The starting design is a 78-residue minibinder that lays its first two helices against a DUF1795 domain-containing protein from Planctomycetales.

Target: MPVVCELPGARFEYPENWELEDASQQQTAQVTVLAPGTGMWQITQHPANAEAEPLFDEAIAALRKEYREIEVLPATDALEGRELTGFDVNFFYLDLVVSIWLRAVPTPQGLYMVMCQAEDRELQQVGPVFRAMIASLLRSLPK

Starting design: NDEEEEELIKRLIMFMIFMSVYGVADFRSFFERHIDEYAELLARRAGSDLLEDVDVSSLSDEEFERLLREMIDELARR

The two are predicted to dock like this:
């Protein structure tokens, strides 16, 4: 049975056995949902007039600063009649293959950035859940 | 068991990666809820008392990040 998390002008659903961490500050939503394994799904609110590309660049730059030889690939998802663009990031660290998905969802209440992370080996199992959570977010938005 | 211990180690590594982008605030409450599991892991796998008498809620973000990195270093050396 999914659990609902409410955000300004949006909401998403997540599995009840995942753990929600709410680090929102006064006017900035920041929520992370942790899977039992390595999966992590996070959403952050940015101003509605923010541009997605600089935010992607900033996240990627932060990763490049700490991890060498990361692979960054443009990505597109078709979900709920919408086309979401962003990036997939992959790299090795301490014998793990790390996979990260970066996506942006513009709404009247803010530009929402979604970051999904998992060890690549778990992605076959948790990736569909990540997509379902994004889909639930999209379903909550005005058409 | 060994499988549960490996999962705890993987999660810790993944937290460090995630914090590179968004900082530490999202993980402090999670870590506090699971601190006994990590303390037991450190004792069993590394012989370490690193978490003994630690009050996570009193740590600065920098101190918390440093603690997590040291935990990974302790566990990876085994």
């Amino acid at each position: 049975m999914p659990v609902v998390c409410e955000l300004p002008g949006a909401r998403f659903e997540y599995p009840e056995n995942w753990e929600l961490e709410d680090a929102s500050q006064q006017q900035t939503a920041q929520v992370t949902v942790l899977a039992p394994g390595t999966g992590m799904w996070q959403i952050t609110q940015h101003p509605a007039n923010a541009e997605a590309e600089p935010l992607f660049d900033e996240a990627i730059a932060a990763l490049r600063k700490e991890y060498r030889e990361i692979e960054v690939l443009p990505a597109t998802d078709a979900l709920e009649g919408r086309e979401l663009t962003g990036f997939d990031v992959n790299f090795f660290y301490l014998d793990l293959v790390v996979s990260i998905w970066l996506r942006a969802v513009p709404t009247p209440q803010g530009l929402y950035m979604v970051m999904c992370q998992a060890e690549d080996r778990e992605l076959q199992q948790v990736g569909p859940v990540f997509r379902a959570m994004i889909a639930s977010l999209l379903r909550s938005l005005p058409k | 068991n060994d499988e549960e211990e490996e999962e705890l180690i993987k999660r810790l590594i993944m937290f460090m990666i995630f914090m590179s982008v968004y900082g530490v605030a999202d993980f402090r409450s999670f870590f506090e809820r699971h601190i006994d599991e990590y303390a037991e892991l450190l004792a069993r796998r590394a012989g370490s008392d690193l978490l003994e008498d630690v009050d996570v809620s009193s740590l600065s973000d920098e101190e918390f990040e440093r603690l997590l990195r040291e935990m990974i270093d302790e566990l990876a050396r085994r």

In binder helix 1, Met14, Ile17, Phe18 and Val21 rest on a largely hydrophobic target surface that includes Leu63, Phe91, Val98 and Met115, while Arg11 reaches the target's Ala35–Gly37 loop. Helix 2 meets the target strands carrying Glu19, Glu21 and Leu34.

Nothing here is measured: the structures are computer models, and each outcome comes from comparing modelled interfaces. Every candidate makes its swaps in the incumbent, the best design so far, and swaps always name binder residues.

## Candidate 1: Ser20Ile + Phe27Leu

Binder Ser20 hydrogen-bonds to target Tyr67, and Phe27 lies against target Leu34. With both swapped, predicted affinity is about the same, so the incumbent stays. Ile20 packs against the target's Ala62, Leu63 and Glu66, while Leu27 makes only glancing contact. The new packing may simply offset what is given up.

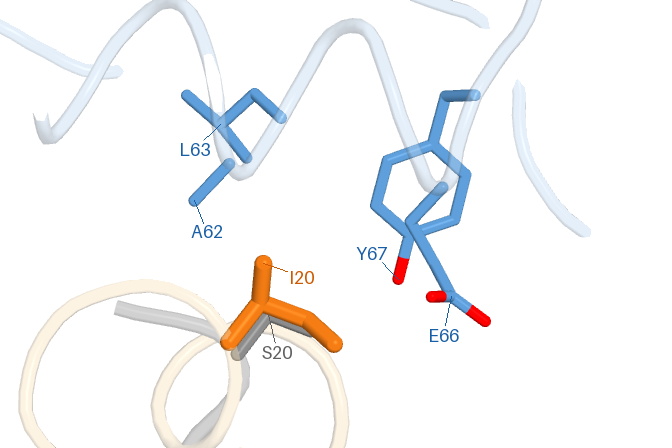
Ser20Ile beside target Ala62, Leu63, Glu66 and Tyr67, with the old side chain gray, the new one orange and target residues blue. Each close-up shows one of several predicted models, with close polar atoms joined by dashes; the text goes by what most predictions agree on, which may be fewer bonds.

## Candidate 2: Arg11Glu + Phe15Ser + Phe27Tyr

Binder Arg11 hydrogen-bonds to the backbone of the target's Ala35–Gly37 loop. Both phenylalanines touch target Leu34, and Phe15 also covers Met40. Predicted affinity falls, and the swaps are dropped. None of the replacements makes firm contact. Glutamate cannot donate hydrogen bonds to backbone carbonyls and serine covers little surface, so either could contribute.

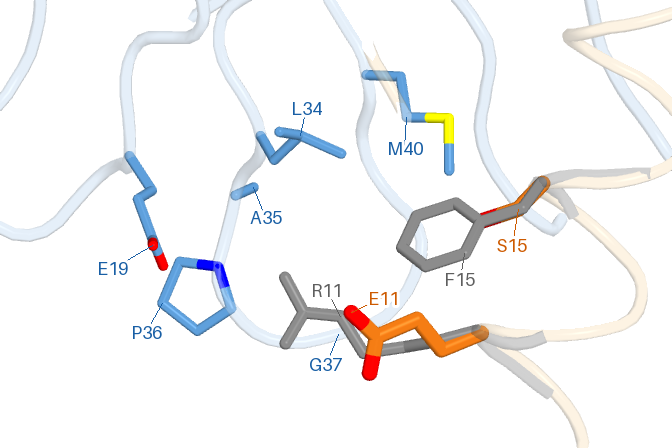
Arg11Glu and Phe15Ser near target Leu34, Ala35, Pro36, Gly37 and Met40.

## Candidate 3: Ile17Lys + Asp26Thr

Binder Ile17 sits in a target pocket of Tyr67, Phe91, Tyr93, Val98 and Gln117, while Asp26 hydrogen-bonds to target Gln30, Thr32 and Gln42. The result is a predicted loss, and the incumbent holds. Lys17 keeps only the pocket's tyrosines, and Thr26 trades the hydrogen bonds for packing. A charge probably suits this greasy pocket poorly.

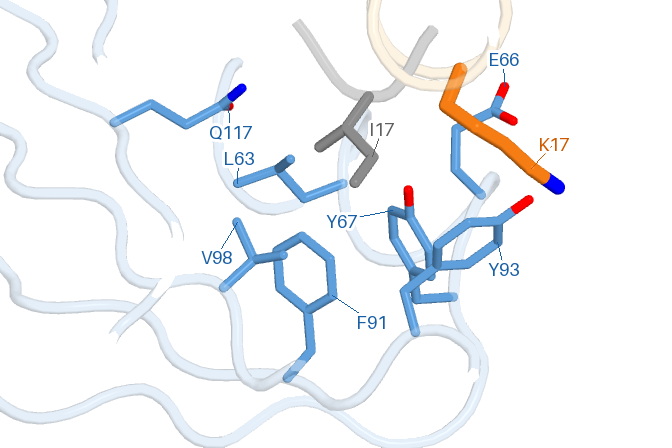
Ile17Lys among target Tyr67, Phe91, Tyr93, Val98 and Gln117.

## Candidate 4: Arg11Tyr + Phe27Lys

These swaps replace the binder's loop-binding Arg11 and its Phe27, which rests on target Leu34. Predicted affinity is lower, so neither is kept. Tyr11 settles on target Met40 without bonding to the loop, and Lys27 finds no lasting partner. Either lost contact might explain the decline.

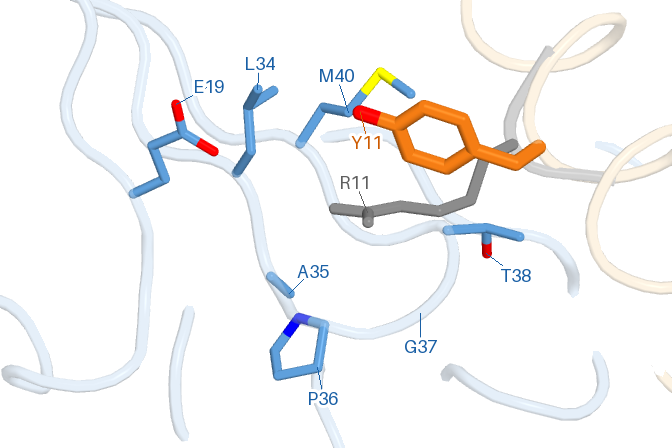
Arg11Tyr by the target's Ala35–Gly37 loop and Met40.

## Candidate 5: Ile17Tyr + Ala25Gly

Binder Ile17 occupies the pocket around target Phe91, whereas Ala25 has no stable target contact. Predicted affinity decreases sharply, and the pair is discarded. Tyr17 reaches target Leu63 and Ile100 and hydrogen-bonds to Gln117, but binder Met14 loses its backbone bond to that glutamine. The ring may crowd its neighbours, and glycine may loosen helix 2.

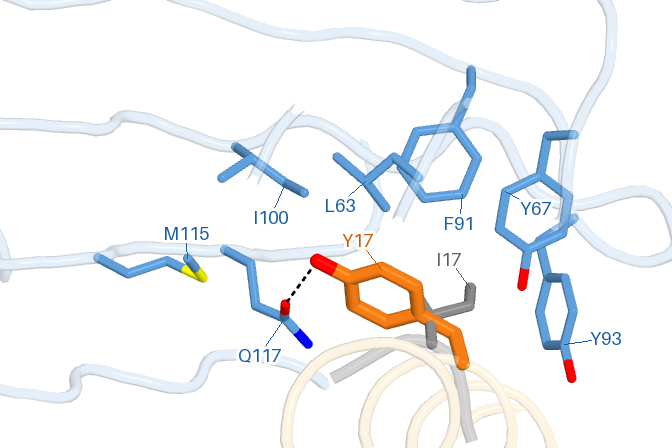
Ile17Tyr among target Leu63, Tyr67, Phe91, Tyr93, Ile100 and Gln117.

## Candidate 6: Ile17Met + Phe30Tyr + Ile72Val

Alongside the pocket residue Ile17, this changes binder Phe30, which touches target Glu19, Glu21 and Leu34, and Ile72, which grazes target Leu94. Predicted affinity falls, leaving the incumbent in place. Met17 keeps the same partners, but Tyr30 loses target Glu21, and binder Val21 slips off target Ala59 and Met115. Flexible methionine may seat the helix less well.

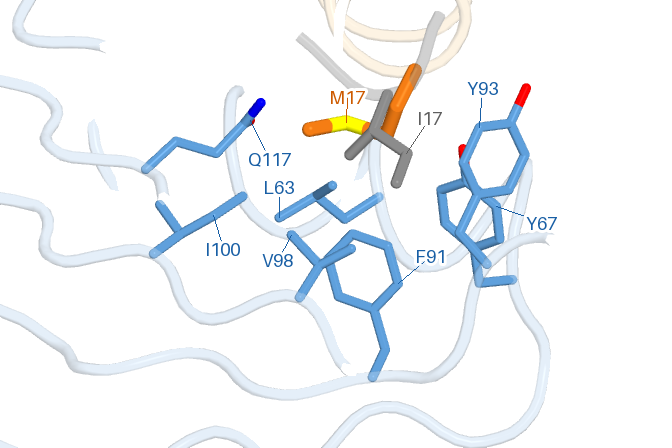
Ile17Met among target Tyr67, Phe91, Tyr93, Val98 and Gln117.

## Candidate 7: Glu7Trp + Arg11Val

Binder Glu7 has no regular partner, while Arg11 holds the target loop. Predicted affinity hardly moves, and the incumbent remains. Val11 only brushes the target, but Trp7 hydrogen-bonds to the backbone of target Pro36 and Gly37. Its indole NH plausibly takes over arginine's role as donor.

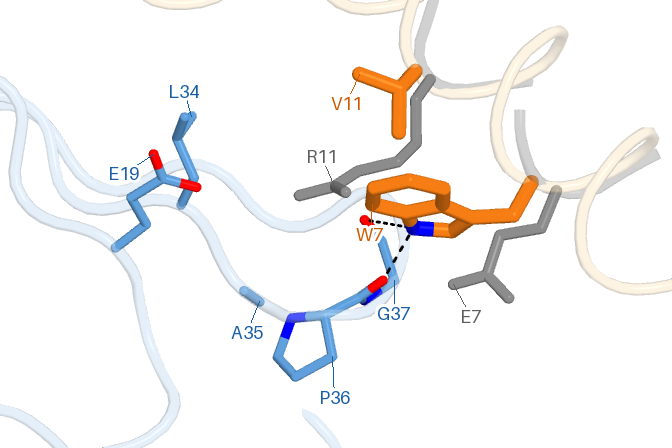
Arg11Val and Glu7Trp near target Ala35, Pro36 and Gly37.

## Candidate 8: Ile13Ala + Ser20Val

Binder Ile13 leans on target Tyr93, Leu94 and Leu96, and Ser20 bonds to target Tyr67. There is no clear predicted gain or loss, so neither swap is adopted. Ala13 retains only Tyr93, while Val20 packs against the target helix around Leu63. The effects may cancel, or both positions may be forgiving.

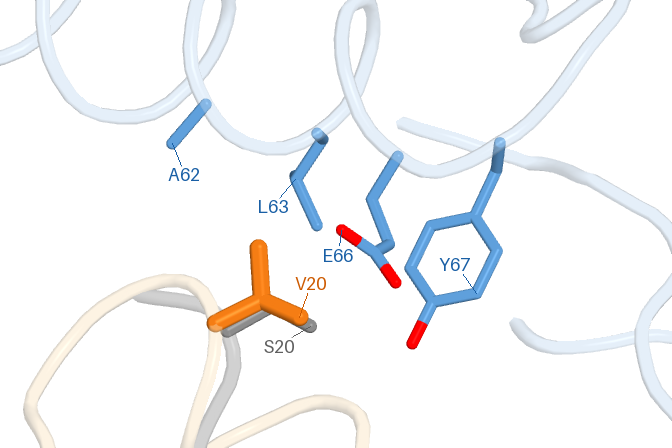
Ser20Val against target Ala62, Leu63, Glu66 and Tyr67.

## Candidate 9: Tyr22Asn

Binder Tyr22 lies across target Gln42, Thr44 and Met115. Predicted affinity rises, and the Asn22 design becomes the incumbent. Asparagine touches only Gln42, but now hydrogen-bonds to it. This swap acts alone, so the gain is its own: a small amide apparently suits this polar spot better than a bulky ring.

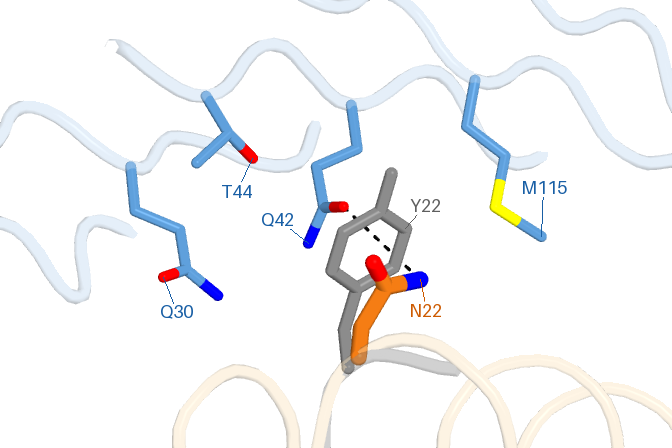
Tyr22Asn near target Gln30, Gln42, Thr44 and Met115.

## Candidate 10: Asn22Phe + Phe30Ser + Arg33Tyr

Binder Asn22 bonds to target Gln42, Phe30 covers target Glu19 and Leu34, and Arg33 forms salt bridges with target Glu19 and Glu21. Predicted affinity decreases, and all three swaps are rejected. Phe22 touches target Met115 instead, Ser30 scarcely reaches the surface, and Tyr33 has no steady contact. Hydrogen bonding, packing and charge pairing disappear together, so their shares are unknown.

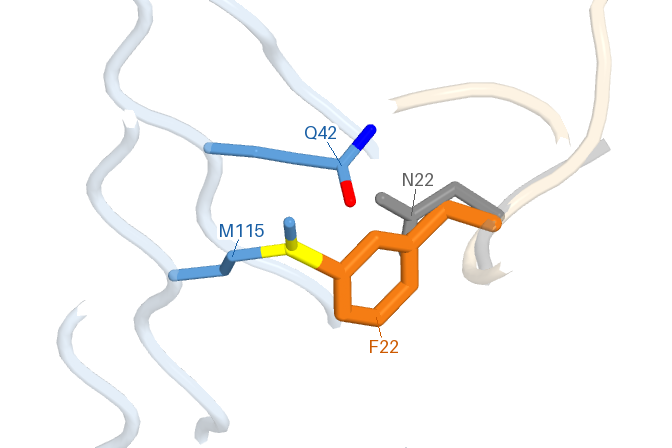
Asn22Phe beside target Gln42 and Met115.

## Candidate 11: Asp26Ser + Ser29Gly

Binder Asp26 now hydrogen-bonds to target Gln30 and Gln42, and Ser29 just grazes target Glu21. The pair brings a predicted gain and is carried forward. Ser26 makes only light contacts, while Gly29 forms a backbone hydrogen bond to Glu21. Smaller side chains may let helix 2 approach the strand, and removing a negative charge near glutamates could also help.

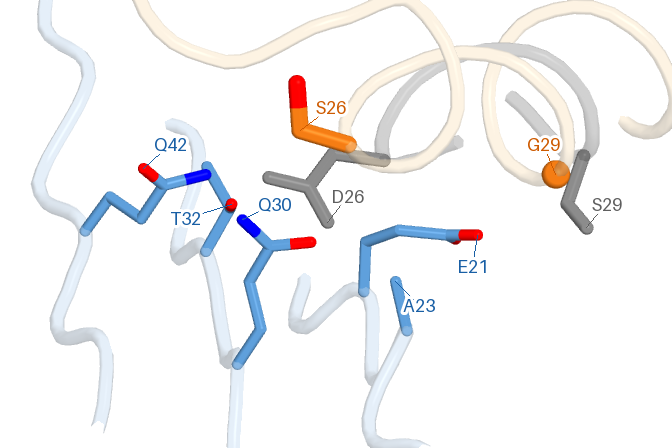
Asp26Ser and Ser29Gly near target Glu21, Ala23, Gln30, Thr32 and Gln42.

## Candidate 12: Arg11Gln + Ile17Thr + Phe18Val

Binder Arg11 bonds to the target loop, Ile17 fills its pocket, and Phe18 spans target Met40, Gln42, Met115 and Gln117. Predicted affinity is essentially unchanged, and the incumbent stays. Gln11 lets go of the loop, Thr17 touches target Phe91, Ile100 and Gln117, and Val18 keeps only Gln42. New backbone hydrogen bonds from binder Asn22 and Ser26 to target Gln30 and Thr32 may compensate.

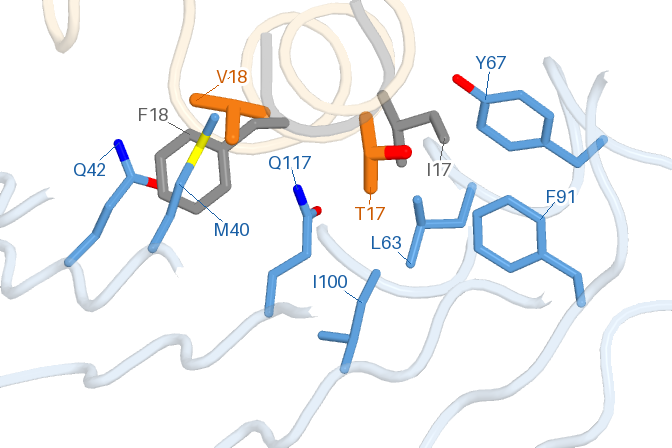
Ile17Thr and Phe18Val near target Met40, Gln42, Phe91, Ile100 and Gln117.

## Candidate 13: Ile13Gln + Ile17Val + Phe30Tyr

Binder Ile13 touches target Tyr93, Leu94 and Leu96, Ile17 sits in the pocket, and Phe30 lies on target Glu19 and Leu34 with a backbone bond to Glu21. Predicted affinity is higher, and all three swaps enter the incumbent. Gln13 gives up Leu96, while Val17 and Tyr30 keep their predecessors' partners. Elsewhere, binder Met16 gains target Tyr93 and Ser26 gains a backbone bond to target Thr32. Valine may let the helix settle closer, but no swap can be credited alone.

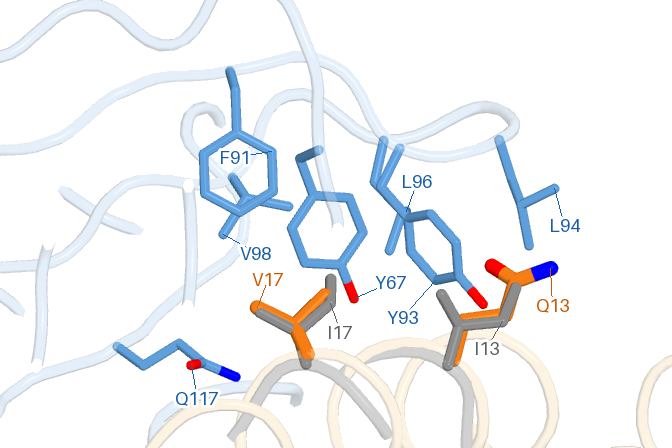
Ile17Val and Ile13Gln among target Tyr67, Phe91, Tyr93, Leu94, Leu96 and Val98.

## Candidate 14: Phe15Pro

Binder Phe15 packs against target Leu34 and Met40. This single swap causes a large predicted loss and is not kept. Pro15 retains only Met40, and binder Arg11 and Ser26 lose their bonds to target Ala35 and Thr32. Proline lacks the backbone NH that a helix needs, so distortion probably adds to the cost of removing the ring.

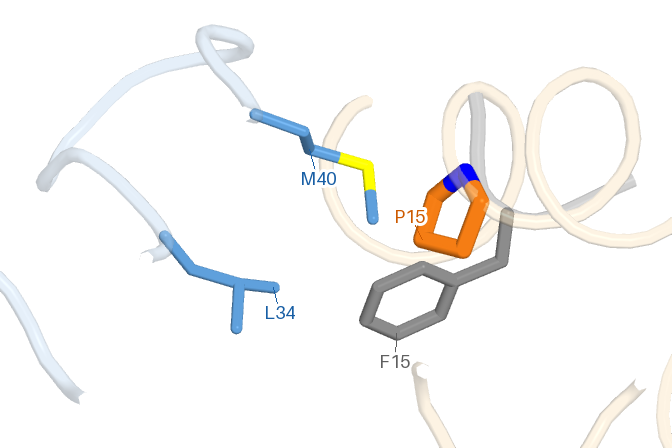
Phe15Pro beside target Leu34 and Met40.

## Candidate 15: Lys10Pro + Phe18Ala

Binder Lys10 rests on target Leu96, and Phe18 stretches from target Thr32 to Met115 and Gln117. Predicted affinity is lower, and the incumbent stands. Pro10 touches target Thr38, and Ala18 reaches only target Met40. Lost packing may matter, but valine at 18 was tolerated in candidate 12, so proline in the helix is also a suspect.

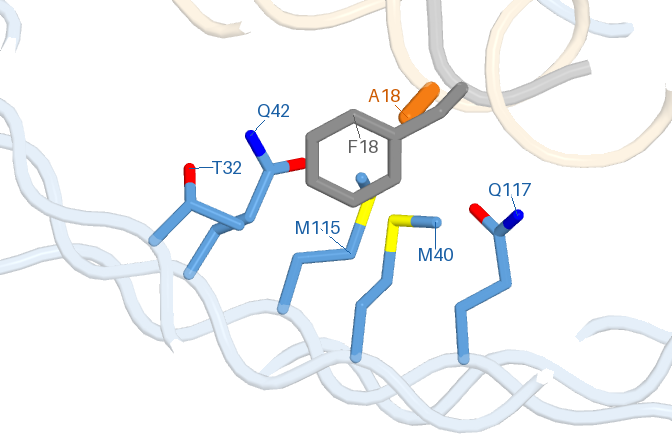
Phe18Ala near target Thr32, Met40, Gln42, Met115 and Gln117.

## Candidate 16: Val17Leu + Ala25Ser + Gly29His

Binder Val17 occupies the pocket, Ala25 brushes target Glu21 and Ala23, and Gly29 bonds through its backbone to Glu21. Predicted affinity falls steeply, and the swaps are set aside. Leu17 keeps the same partners, Ser25 still grazes Ala23, and His29 also bonds to Glu21, though binder Ser26 loses its bond to target Thr32. These contacts hardly explain so large a drop; leucine's shape or histidine's bulk may be responsible.

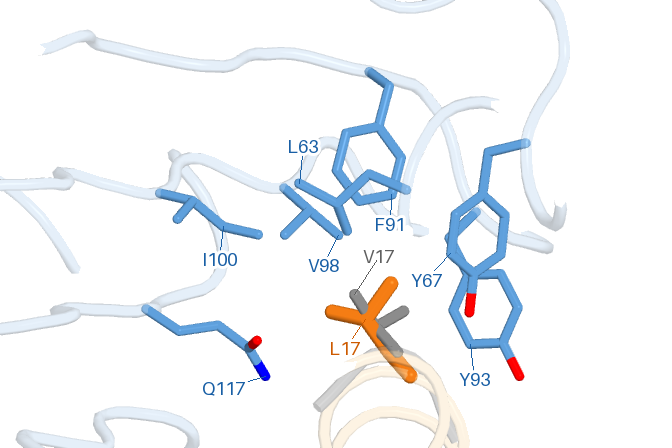
Val17Leu among target Tyr67, Phe91, Tyr93, Val98 and Gln117.

## Candidate 17: Lys10Glu + Val17Arg

Binder Lys10 touches target Leu96, and Val17 nestles against target Phe91 and Val98. Predicted affinity is much lower, so the incumbent is retained. The model cannot place this binder reliably, leaving no contacts to interpret. Arginine in a hydrophobic pocket is a likely cause, and Glu10 might also repel target Glu119.

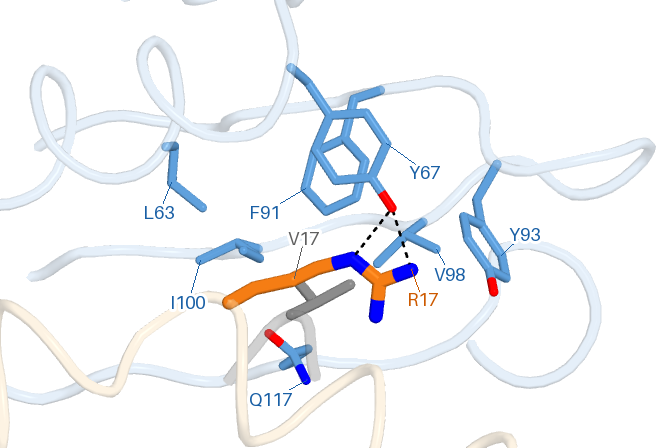
Val17Arg with target Tyr67, Phe91, Tyr93, Val98 and Gln117.

## Candidate 18: Arg11Leu + Val21Phe

Binder Arg11 bonds to the target loop, and Val21 fits among target Ala59, Leu63 and Met115. A large predicted loss follows, and both swaps are dropped. Leu11 merely skims the loop. Phe21 adds target Ile100, but binder Ser26 loses its bonds to target Thr32 and Gln42. Because other candidates tolerated losing Arg11, the ring wedging the surfaces apart seems the likelier cause.

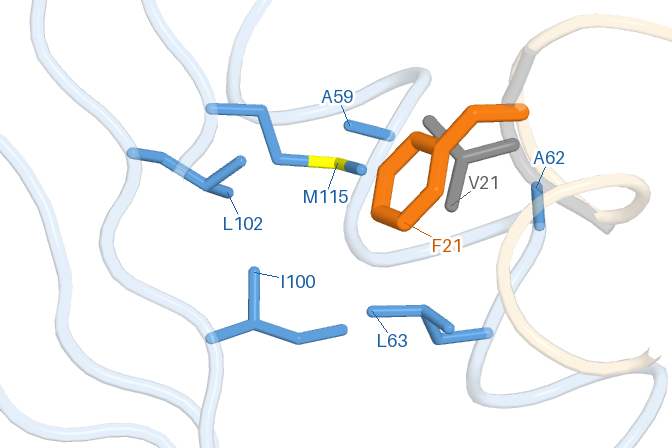
Val21Phe among target Ala59, Leu63, Ile100 and Met115.

## Candidate 19: Val17Lys + Phe27Tyr + Gly29Ala

Binder Val17 sits in the pocket, Phe27 now touches target Met40, and Gly29 bonds to target Glu21. Predicted affinity decreases greatly, and the incumbent is unchanged. No trustworthy binding arrangement emerges. A buried charge at 17 is again a plausible reason, though the other swaps may contribute.

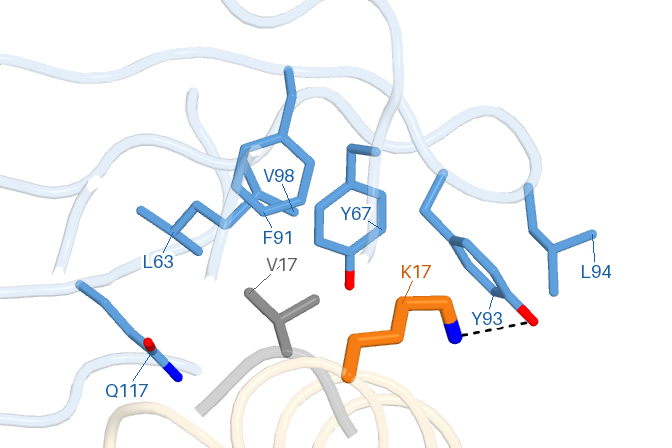
Val17Lys with target Tyr67, Phe91, Tyr93, Val98 and Gln117.

## What this target wants

The best design is candidate 13, which carries Ile13Gln + Ile17Val + Tyr22Asn + Asp26Ser + Ser29Gly + Phe30Tyr. Its predicted affinity is much higher than the starting design's, and its interface is modelled with confidence.

Final design: NDEEEEELIKRLQMFMVFMSVNGVASFRGYFERHIDEYAELLARRAGSDLLEDVDVSSLSDEEFERLLREMIDELARR

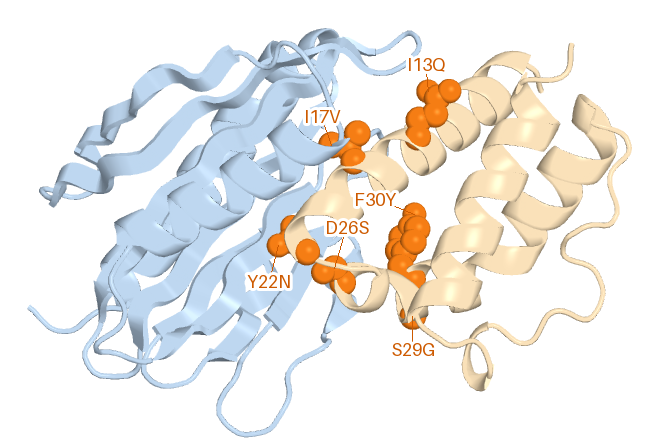
The final complex, with the target pale blue, the binder pale orange and side chains that differ from the start as orange spheres.

The predictions favor a hydrophobic face on binder helix 1, built from Met14 (never varied), Phe15, Val17, Phe18 and Val21. Position 17 appears to want a compact, beta-branched side chain in the pocket around target Phe91. Valine, isoleucine and threonine occur in designs that hold or gain predicted affinity, while every other residue tried there accompanies a loss, although always with other swaps. Positions 13 and 20 seem more permissive.

Around that core, the predictions favor a small amide at binder position 22 facing target Gln42, and small residues at 26 and 29 against the target strands. The best design also keeps an aromatic ring at 30 over target Leu34, Arg33 paired with target Glu19 and Glu21, and Arg11 as a replaceable donor to the target's Ala35–Gly37 loop. The predictions argue against charge or extra bulk at 17, a large ring at 21 or 22, and proline within helix 1.